Side-chain replacements in a minibinder against L-threonylcarbamoyladenylate synthase

A tyrosine on a beta strand, accompanied by isoleucines and arginine-bearing loops, marked the site on the target, L-threonylcarbamoyladenylate synthase from Candidatus Thorarchaeota. All structures and binding effects described here were computed, and none is an experimental finding.

Target sequence: MFAGMNVGTPLSAEIMRIEDVEKCDNVIARAAEVIAAGGIVAYPTDTSYGLGCDPRNRDALERLIAVKRRDRRLGFPLLFTDDTQCEIYHDFQSLERVIAKVFWPGALTMIVEARPDVPAHITAGRRSIAIRVPDHVIPRGIARKINGPIVGTSANRSGGPNPFNLSVALEQLGDEVDLYIDGGPSPVQDNSTIIGVEEAEKEGNPPHIKIYREGALAITQIEANLKVDSDAMRLWSTRIIDVDM

Starting 65-residue minibinder: MKDYIEGSKDGKYKVSSSVDKEKVEEVFEKLEEIFGKETLEDFLSEGKVYPSLREFLNELFNRYF

Predicted structure:
């Protein structure tokens, strides 16, 4: 038994299991209700289980920071229902739109520039935010229902084991989470790939892609899908920068 | 010779002589933009040695993302 659970006392956290696709609406509605009340939900994604709340709720973010065992406020990844919803916080560059249309929903996180009017508590006072449209109906459904993104950090304590099933999340977080959604083992046993699109330093040169984390979406898949469109290749000449030299 | 990044208790870092220092500095400037100076300093203050920039980045992002 680890922090957040009392040995000899049953868990008080609510646990819901997805048994068939027809019951996702009820689970999504309950998760949205919990999140709207300022609660924290652990939910399945196509990659690790996510831990989230409504980022627009300051008290919920403070509580999530405490659950993760962090000393400082950080910007968390945000999960959206679709790329159009991302526009509430971000104005897409042309290459970013292509990448989003090709790889989302999917295991790709983009670090992008936040619009200037995004509140500082959402961005943690930074110019960048991390955004993703996950390939799983639960986080997309919640984001649709609350008309905004949910936080999508991993459902573990910082530095803890990767939560590719509910039991790992339960062992890490216990009663510090209000609702657990059991969607079974993650179909992809890896984290999302994290990239950023940056303009070339010289005018006229193509933008390039900076790789921050290679996860479930292989860099070779990114290269292949951007290179096979010969017309897009002339417009989107990209450099994949692998920072491991 | 092994590429590495080493954090220190004062929240700074150093890299082995085989590493392109200008590229590492560019990456760290972006990391400050993403995480903020204090978070990055706290992470580095743990004093760990990372065998590559990729290992460092993976641990950093796995910790906070």
């Amino acid at each position: 038994m680890f922090a957040g659970m009392n040995v000899g006392t049953p868990l008080s956290a609510e646990i819901m299991r997805i048994e068939d696709v027809e019951k996702c609406d009820n689970v999504i509605a309950r998760a949205a209700e919990v999140i709207a009340a300022g609660g924290i939900v652990a939910y399945p994604t196509d990659t690790s289980y996510g831990l989230g709340c409504d980022p627009r709720n300051r008290d919920a973010l403070e509580r999530l920071i405490a659950v993760k065992r962090r000393d400082r406020r950080l910007g968390f990844p945000l999960l959206f229902t679709d790329d159009t919803q991302c526009e509430i916080y971000h104005d897409f560059q042309s290459l970013e739109r292509v990448i989003a249309k090709v790889f989302w929903p999917g295991a790709l996180t983009m670090i992008v520039e936040a619009r200037p009017d995004v509140p500082a508590h959402i961005t943690a006072g930074r110019r960048s935010i991390a955004i993703r449209v996950p390939d799983h109906v639960i986080p997309r459904g919640i984001a649709r229902k609350i008309n905004g993104p949910i936080v999508g950090t991993s459902a573990n304590r910082s530095g803890g084991p990767n939560p590719f099933n509910l039991s790992v999340a339960l062992e890490q977080l216990g009663d510090e989470v209000d609702l657990y959604i059991d969607g079974g083992p993650s179909p992809v046993q890896d984290n999302s790939t994290i990239i950023g699109v940056e303009e070339a330093e010289k005018e006229g040169n193509p933008p390039h892609i900076k790789i921050y984390r290679e996860g479930a979406l292989a860099i070779t898949q990114i290269e292949a899908n951007l290179k096979v469109d010969s017309d897009a290749m002339r417009l989107w000449s990209t450099r994949i920068i692998d920072v491991d030299m | 010779m092994k590429d590495y990044i080493e954090g220190s208790k004062d929240g700074k870092y150093k890299v082995s002589s085989s590493v392109d220092k200008e590229k590492v500095e560019e990456v760290f400037e972006k990391l400050e933009e993403i995480f903020g100076k204090e978070t990055l300093e706290d992470f580095l203050s743990e004093g760990k040695v990372y065998p590559s920039l990729r290992e460092f980045l993976n641990e950093l992002f796995n910790r906070y993302f």

That tyrosine, target Y212, lay against K30 and I34 of the binder's first helix and F61 of its third. From the second helix, E38 and D42 formed salt bridges with target R72. Each variant was built on the best design so far and compared with it, and every replacement was in the binder.

The variant K30Y+G36E+L53F+R54K was predicted to bind worse. Originally, K30 rested on target Y212, loop residue G36 grazed target R126, and third-helix L53 and R54 met target V243 and the acidic pair D242 and D244, respectively. The variant could not be placed reliably, so the cause remained open.

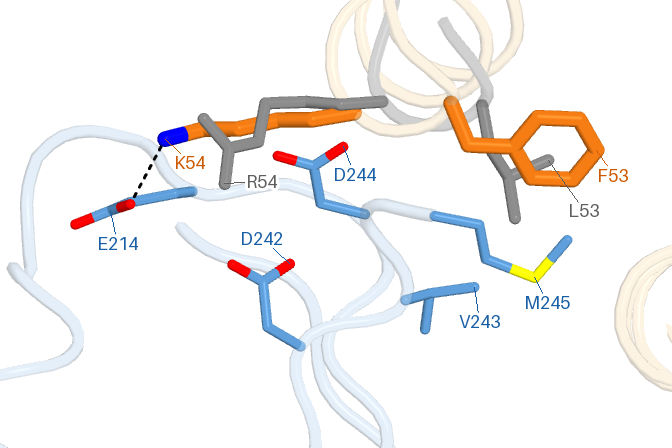
R54K and L53F near target D242, V243 and D244, with old side chains gray, new ones orange and target residues blue. Each close-up shows one of several predicted models, with close polar atoms joined by dashes; a bond that most other predictions lack is treated as absent in the text.

V27L+F35D+T39E+R63T was expected to reduce affinity greatly. V27, T39 and R63 had touched target V243, L74 and S158, respectively, the first only lightly, while the F35 backbone hydrogen-bonded to target R126. No dependable pose emerged. Added charge near a leucine may have been unfavorable, but no replacement could be singled out.

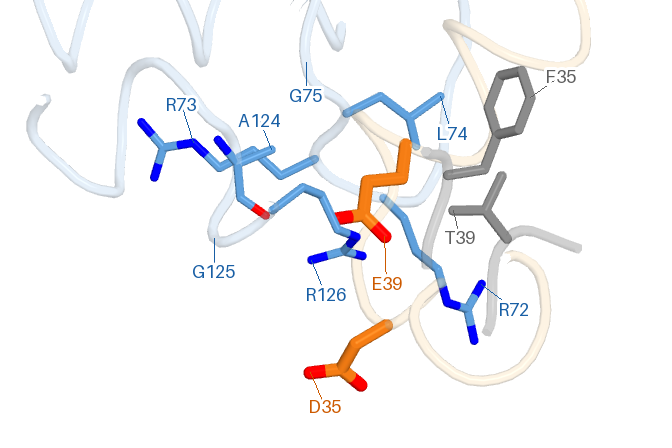
F35D and T39E laid onto the earlier pose, near target L74 and R126.

E38W, in the second helix, was predicted to bind far worse. The glutamate had lain along target R72 and paired with its charge. Tryptophan's position was uncertain, but its bulk, perhaps together with the lost charge, was a plausible cause.

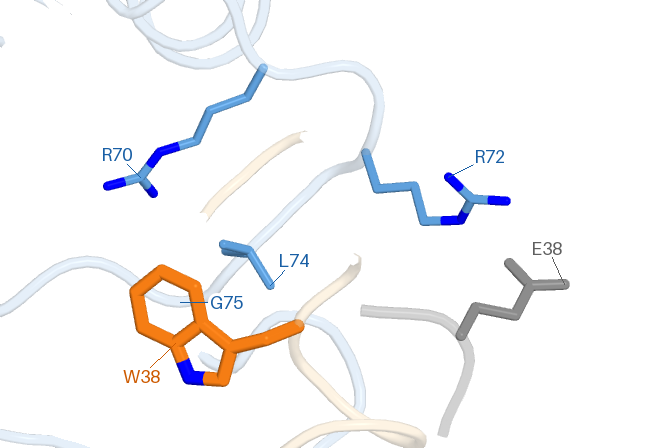
E38W superimposed on the earlier pose, near target R70, R72 and L74.

With L53Q, predicted affinity fell steeply. Leucine had made a nonpolar contact with target V243, which a polar amide would probably suit less well, although no trustworthy pose was available to confirm this.

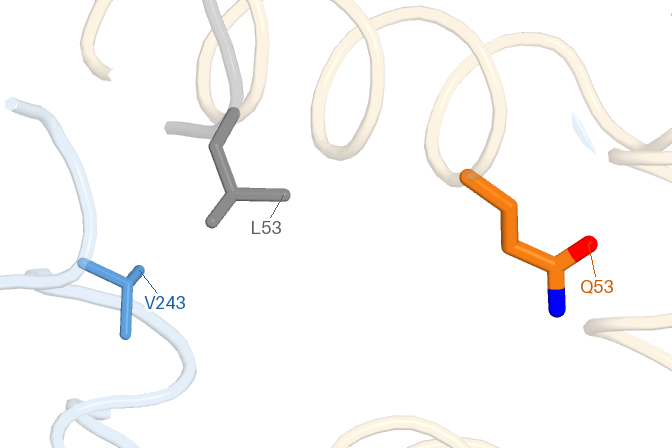
L53Q laid onto the earlier pose, beside target V243.

K30Y+R54D+L57M+F65N was predicted to bind much worse. The binder's last residue, F65, had nestled against target P77, A130 and I194, while K30 and, marginally, L57 touched target Y212. Aspartate at position 54 might have repelled target D242 and D244, but the new contacts were unresolved and the effects inseparable.

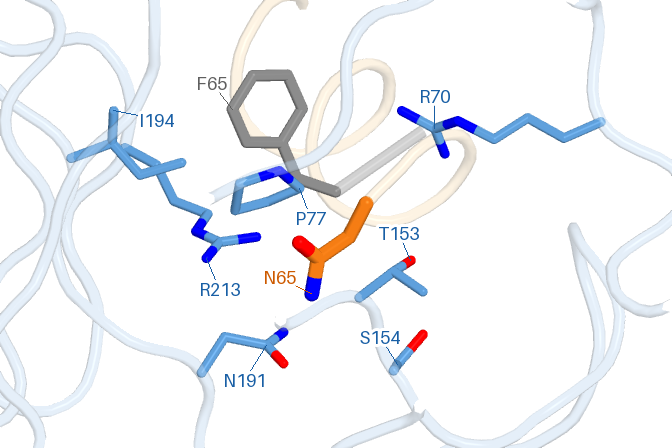
F65N among target P77, S154, N191 and I194.

T39V was expected to enhance affinity and was carried forward. Threonine had leaned on target L74 from the second helix, whereas valine reached both L74 and R73. Binder E38 and D42 also switched their salt bridges from target R72 to R73. Exchanging a hydroxyl for a methyl preserved size and probably better matched the leucine and the arginine's nonpolar stem.

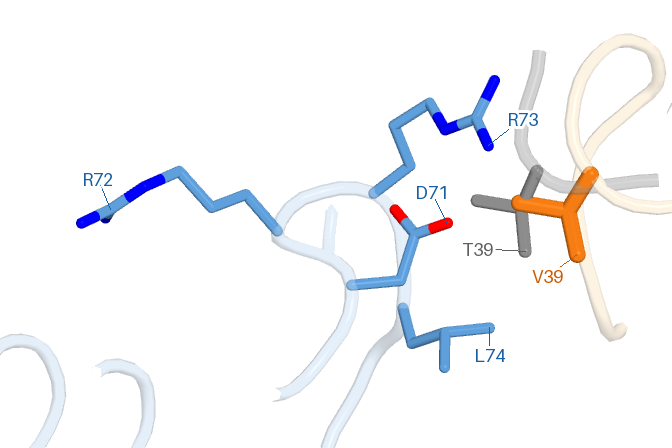
T39V beside target R72, R73 and L74.

For R54V+F61W, the prediction was much weaker binding. Arginine had formed salt bridges with target E214, D242 and D244, while valine held no lasting contact. Tryptophan kept phenylalanine's partners, target I194, Y212 and R213, adding I111 and a hydrogen bond to the Y212 backbone, but the binder shifted. Lost charge pairing, the larger ring or both could have been responsible.

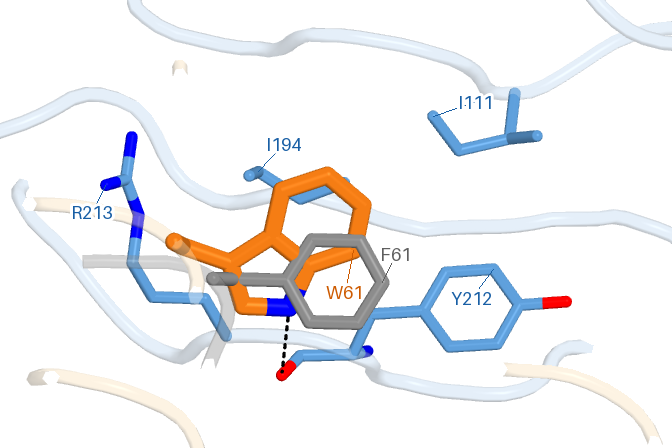
F61W among target I111, I194, Y212 and R213.

K30I was predicted to bind worse. Isoleucine retained lysine's contact with target Y212 and added target K210, while binder E33 gained a salt bridge to target R127. These contacts did not explain the decline.

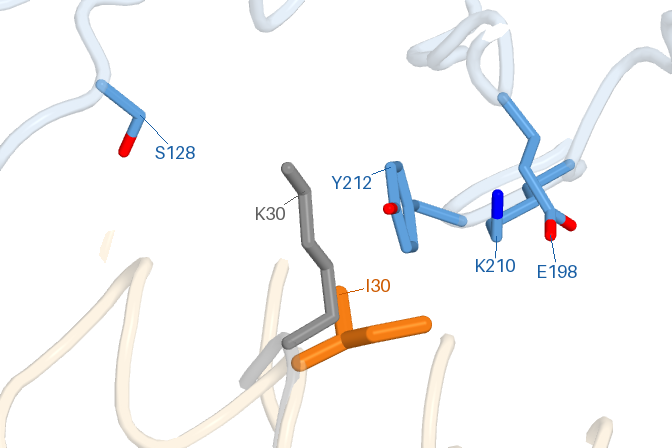
K30I near target E198, K210 and Y212.

F61L was expected to reduce affinity sharply. Phenylalanine had fitted against target I194, Y212 and R213, and the leucine variant had no reliable placement. Since both side chains are hydrophobic, the ring's size and flat shape probably mattered.

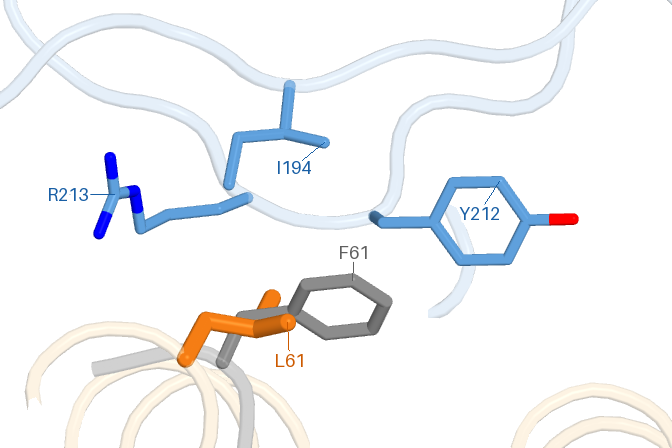
F61L beside target I194, Y212 and R213.

V27T+E38L was predicted to bind better and became the best design so far. In the first helix, valine had only brushed target K210, whereas threonine hydrogen-bonded to it. Leucine gave up glutamate's salt bridge and scarcely reached target R73. Elsewhere, binder K23 paired with target D244, L31 settled on target Y212, and R54 traded packing on target D244 for a hydrogen bond to the M245 backbone. These gains may have outweighed the losses, though neither replacement was tested alone.

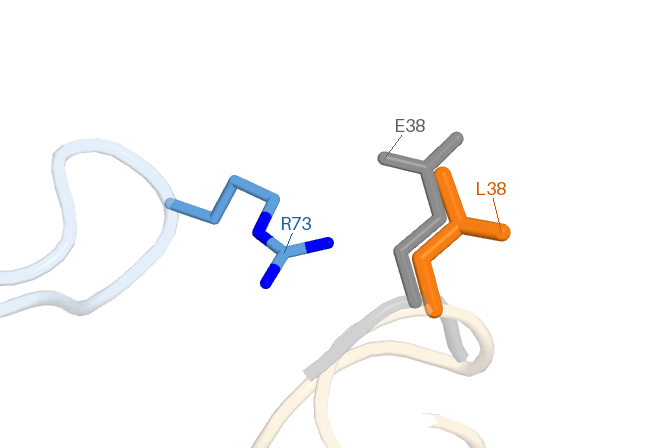
E38L beside target R73.

I34L+F35D+R54N+F65Q lowered expected affinity greatly. Binder I34 had covered target I111 and Y212, F35 had met target L74, and F65 had lain against target P77, A130 and I194. R54 had hydrogen-bonded to the target backbone at I211, Y212 and M245. Without a credible new pose, the loss could not be apportioned.

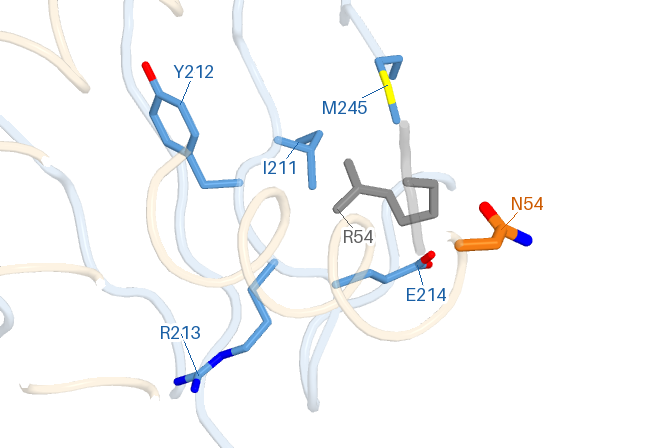
R54N overlaid on the earlier pose, near target I211, Y212 and M245.

F28L+K30E+L38E+E59D was predicted to bind worse. Binder positions 28 and 59 had no stable target contact before or after. Position 30 left target Y212 for a salt bridge with K210, close to the like charge of target E198, and E38 paired with target R73 again. The bonds from binder K23 and T27 and the packing of L31 disappeared. Those losses and the repulsion may have offset the new salt bridges.

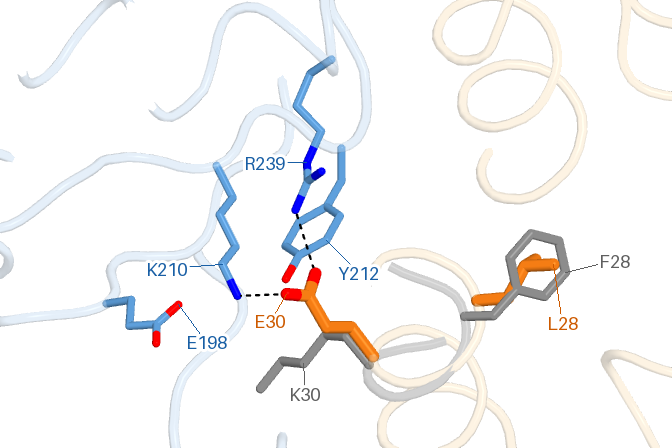
K30E and F28L with target E198, K210, Y212 and R239.

S8T, in the binder's first strand, was expected to reduce affinity. Neither side chain steadily touched the target. Binder R54 moved from target I211 to salt bridges with E214 and D242, L53 met target V243, and K23 lost target D244. Any effect was presumably indirect, and the contacts gave no clear explanation.

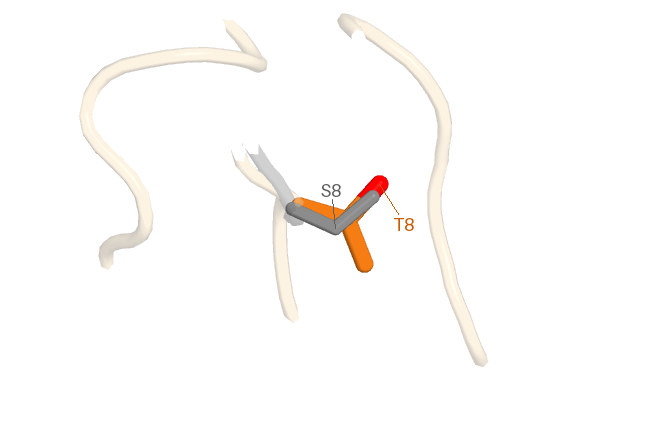
S8T, with no target residue near enough to be drawn.

F35D+V39Q+R54F+N58Y was predicted to bind far worse. Binder F35 and V39 had both rested on target L74, while R54 and N58 hydrogen-bonded to the target backbone, the latter at E214. Making the nonpolar pair polar and the polar pair aromatic may have mismatched both patches, although the resulting pose was too uncertain to tell.

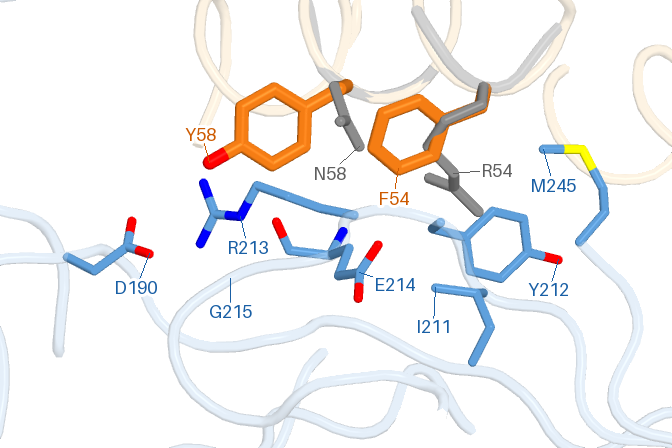
R54F and N58Y laid onto the earlier pose, near target Y212, E214 and M245.

K30Q+F35A+L38R+R54S brought a large drop in predicted affinity. Glutamine hydrogen-bonded to target E198, K210 and Y212, replacing lysine's packing on the tyrosine. Alanine kept the backbone bond to target R126 but lost L74, and arginine, unlike leucine, found no steady partner. Serine bonded to target D244 instead of I211, Y212 and M245. Despite new contacts with target V243, reduced packing on L74 and Y212 may have contributed.

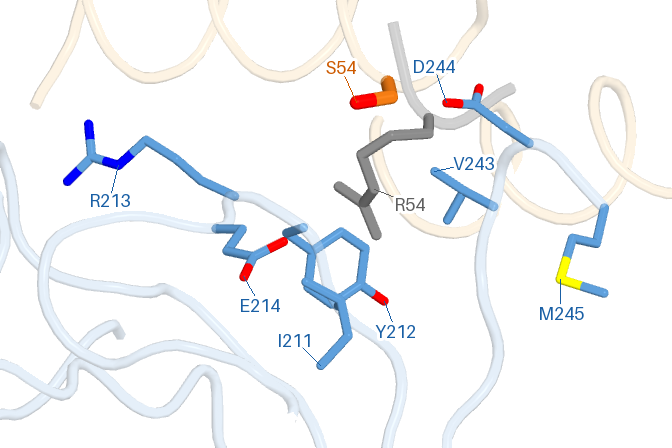
R54S near target E214, D244 and M245.

S8T+L38E+L57A+F65Q was predicted to bind better and was kept. T8 stayed off the interface, E38 lay more fully against target R73 than leucine had, and A57, like L57, only skimmed target Y212. Glutamine exchanged phenylalanine's nonpolar contacts for hydrogen bonds to target N162, N191 and R213, with its backbone bonding to target K68 and S154. Binder R54 left target I211 and paired with E214, while F61 lost target I111. The polar network was a plausible source of the gain, but F65Q was never isolated and had also appeared in a far poorer variant.

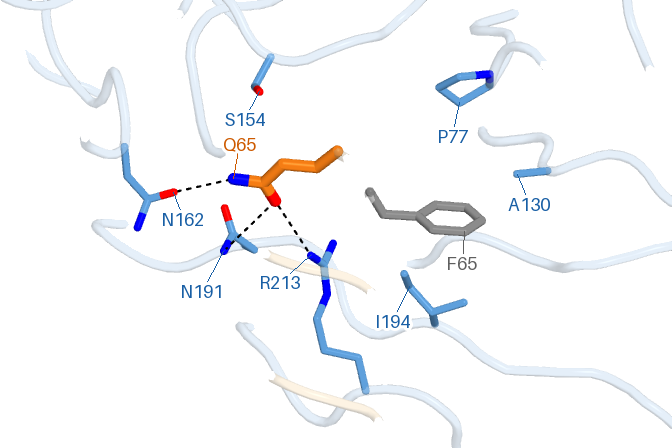
F65Q among target S154, N162, N191 and R213.

This last variant was the best overall and was predicted to bind far better than the start. It carried S8T+V27T+T39V+L57A+F65Q, with position 38 back at glutamate.

Final sequence: MKDYIEGTKDGKYKVSSSVDKEKVEETFEKLEEIFGKEVLEDFLSEGKVYPSLREFANELFNRYQ

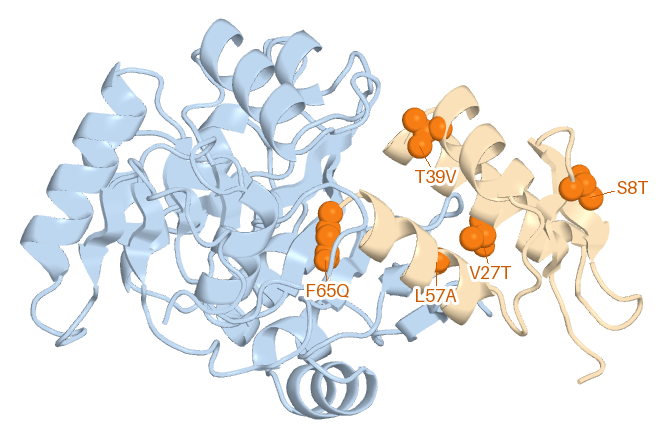
The final complex, with the target pale blue, the binder pale orange and side chains that differ from the start as orange spheres.

The predictions favored a binder that surrounded target Y212 with lysine at position 30, nonpolar L31 and I34, and phenylalanine at 61. Against target R73 and L74 they favored valine at 39, accompanied by acidic D42, while position 38 accommodated glutamate or, alongside T27, leucine. The third helix and tail did best with leucine at 53, arginine at 54 near the target's acidic residues, and hydrogen-bonding amides at 58, 62 and 65, although positions 54, 58 and 65 changed only in combinations and 62 never changed. The clearest things to avoid were tryptophan at 38, glutamine at 53 and leucine at 61, followed by isoleucine at 30. Every combination that removed F35 or R54 was also predicted to bind worse.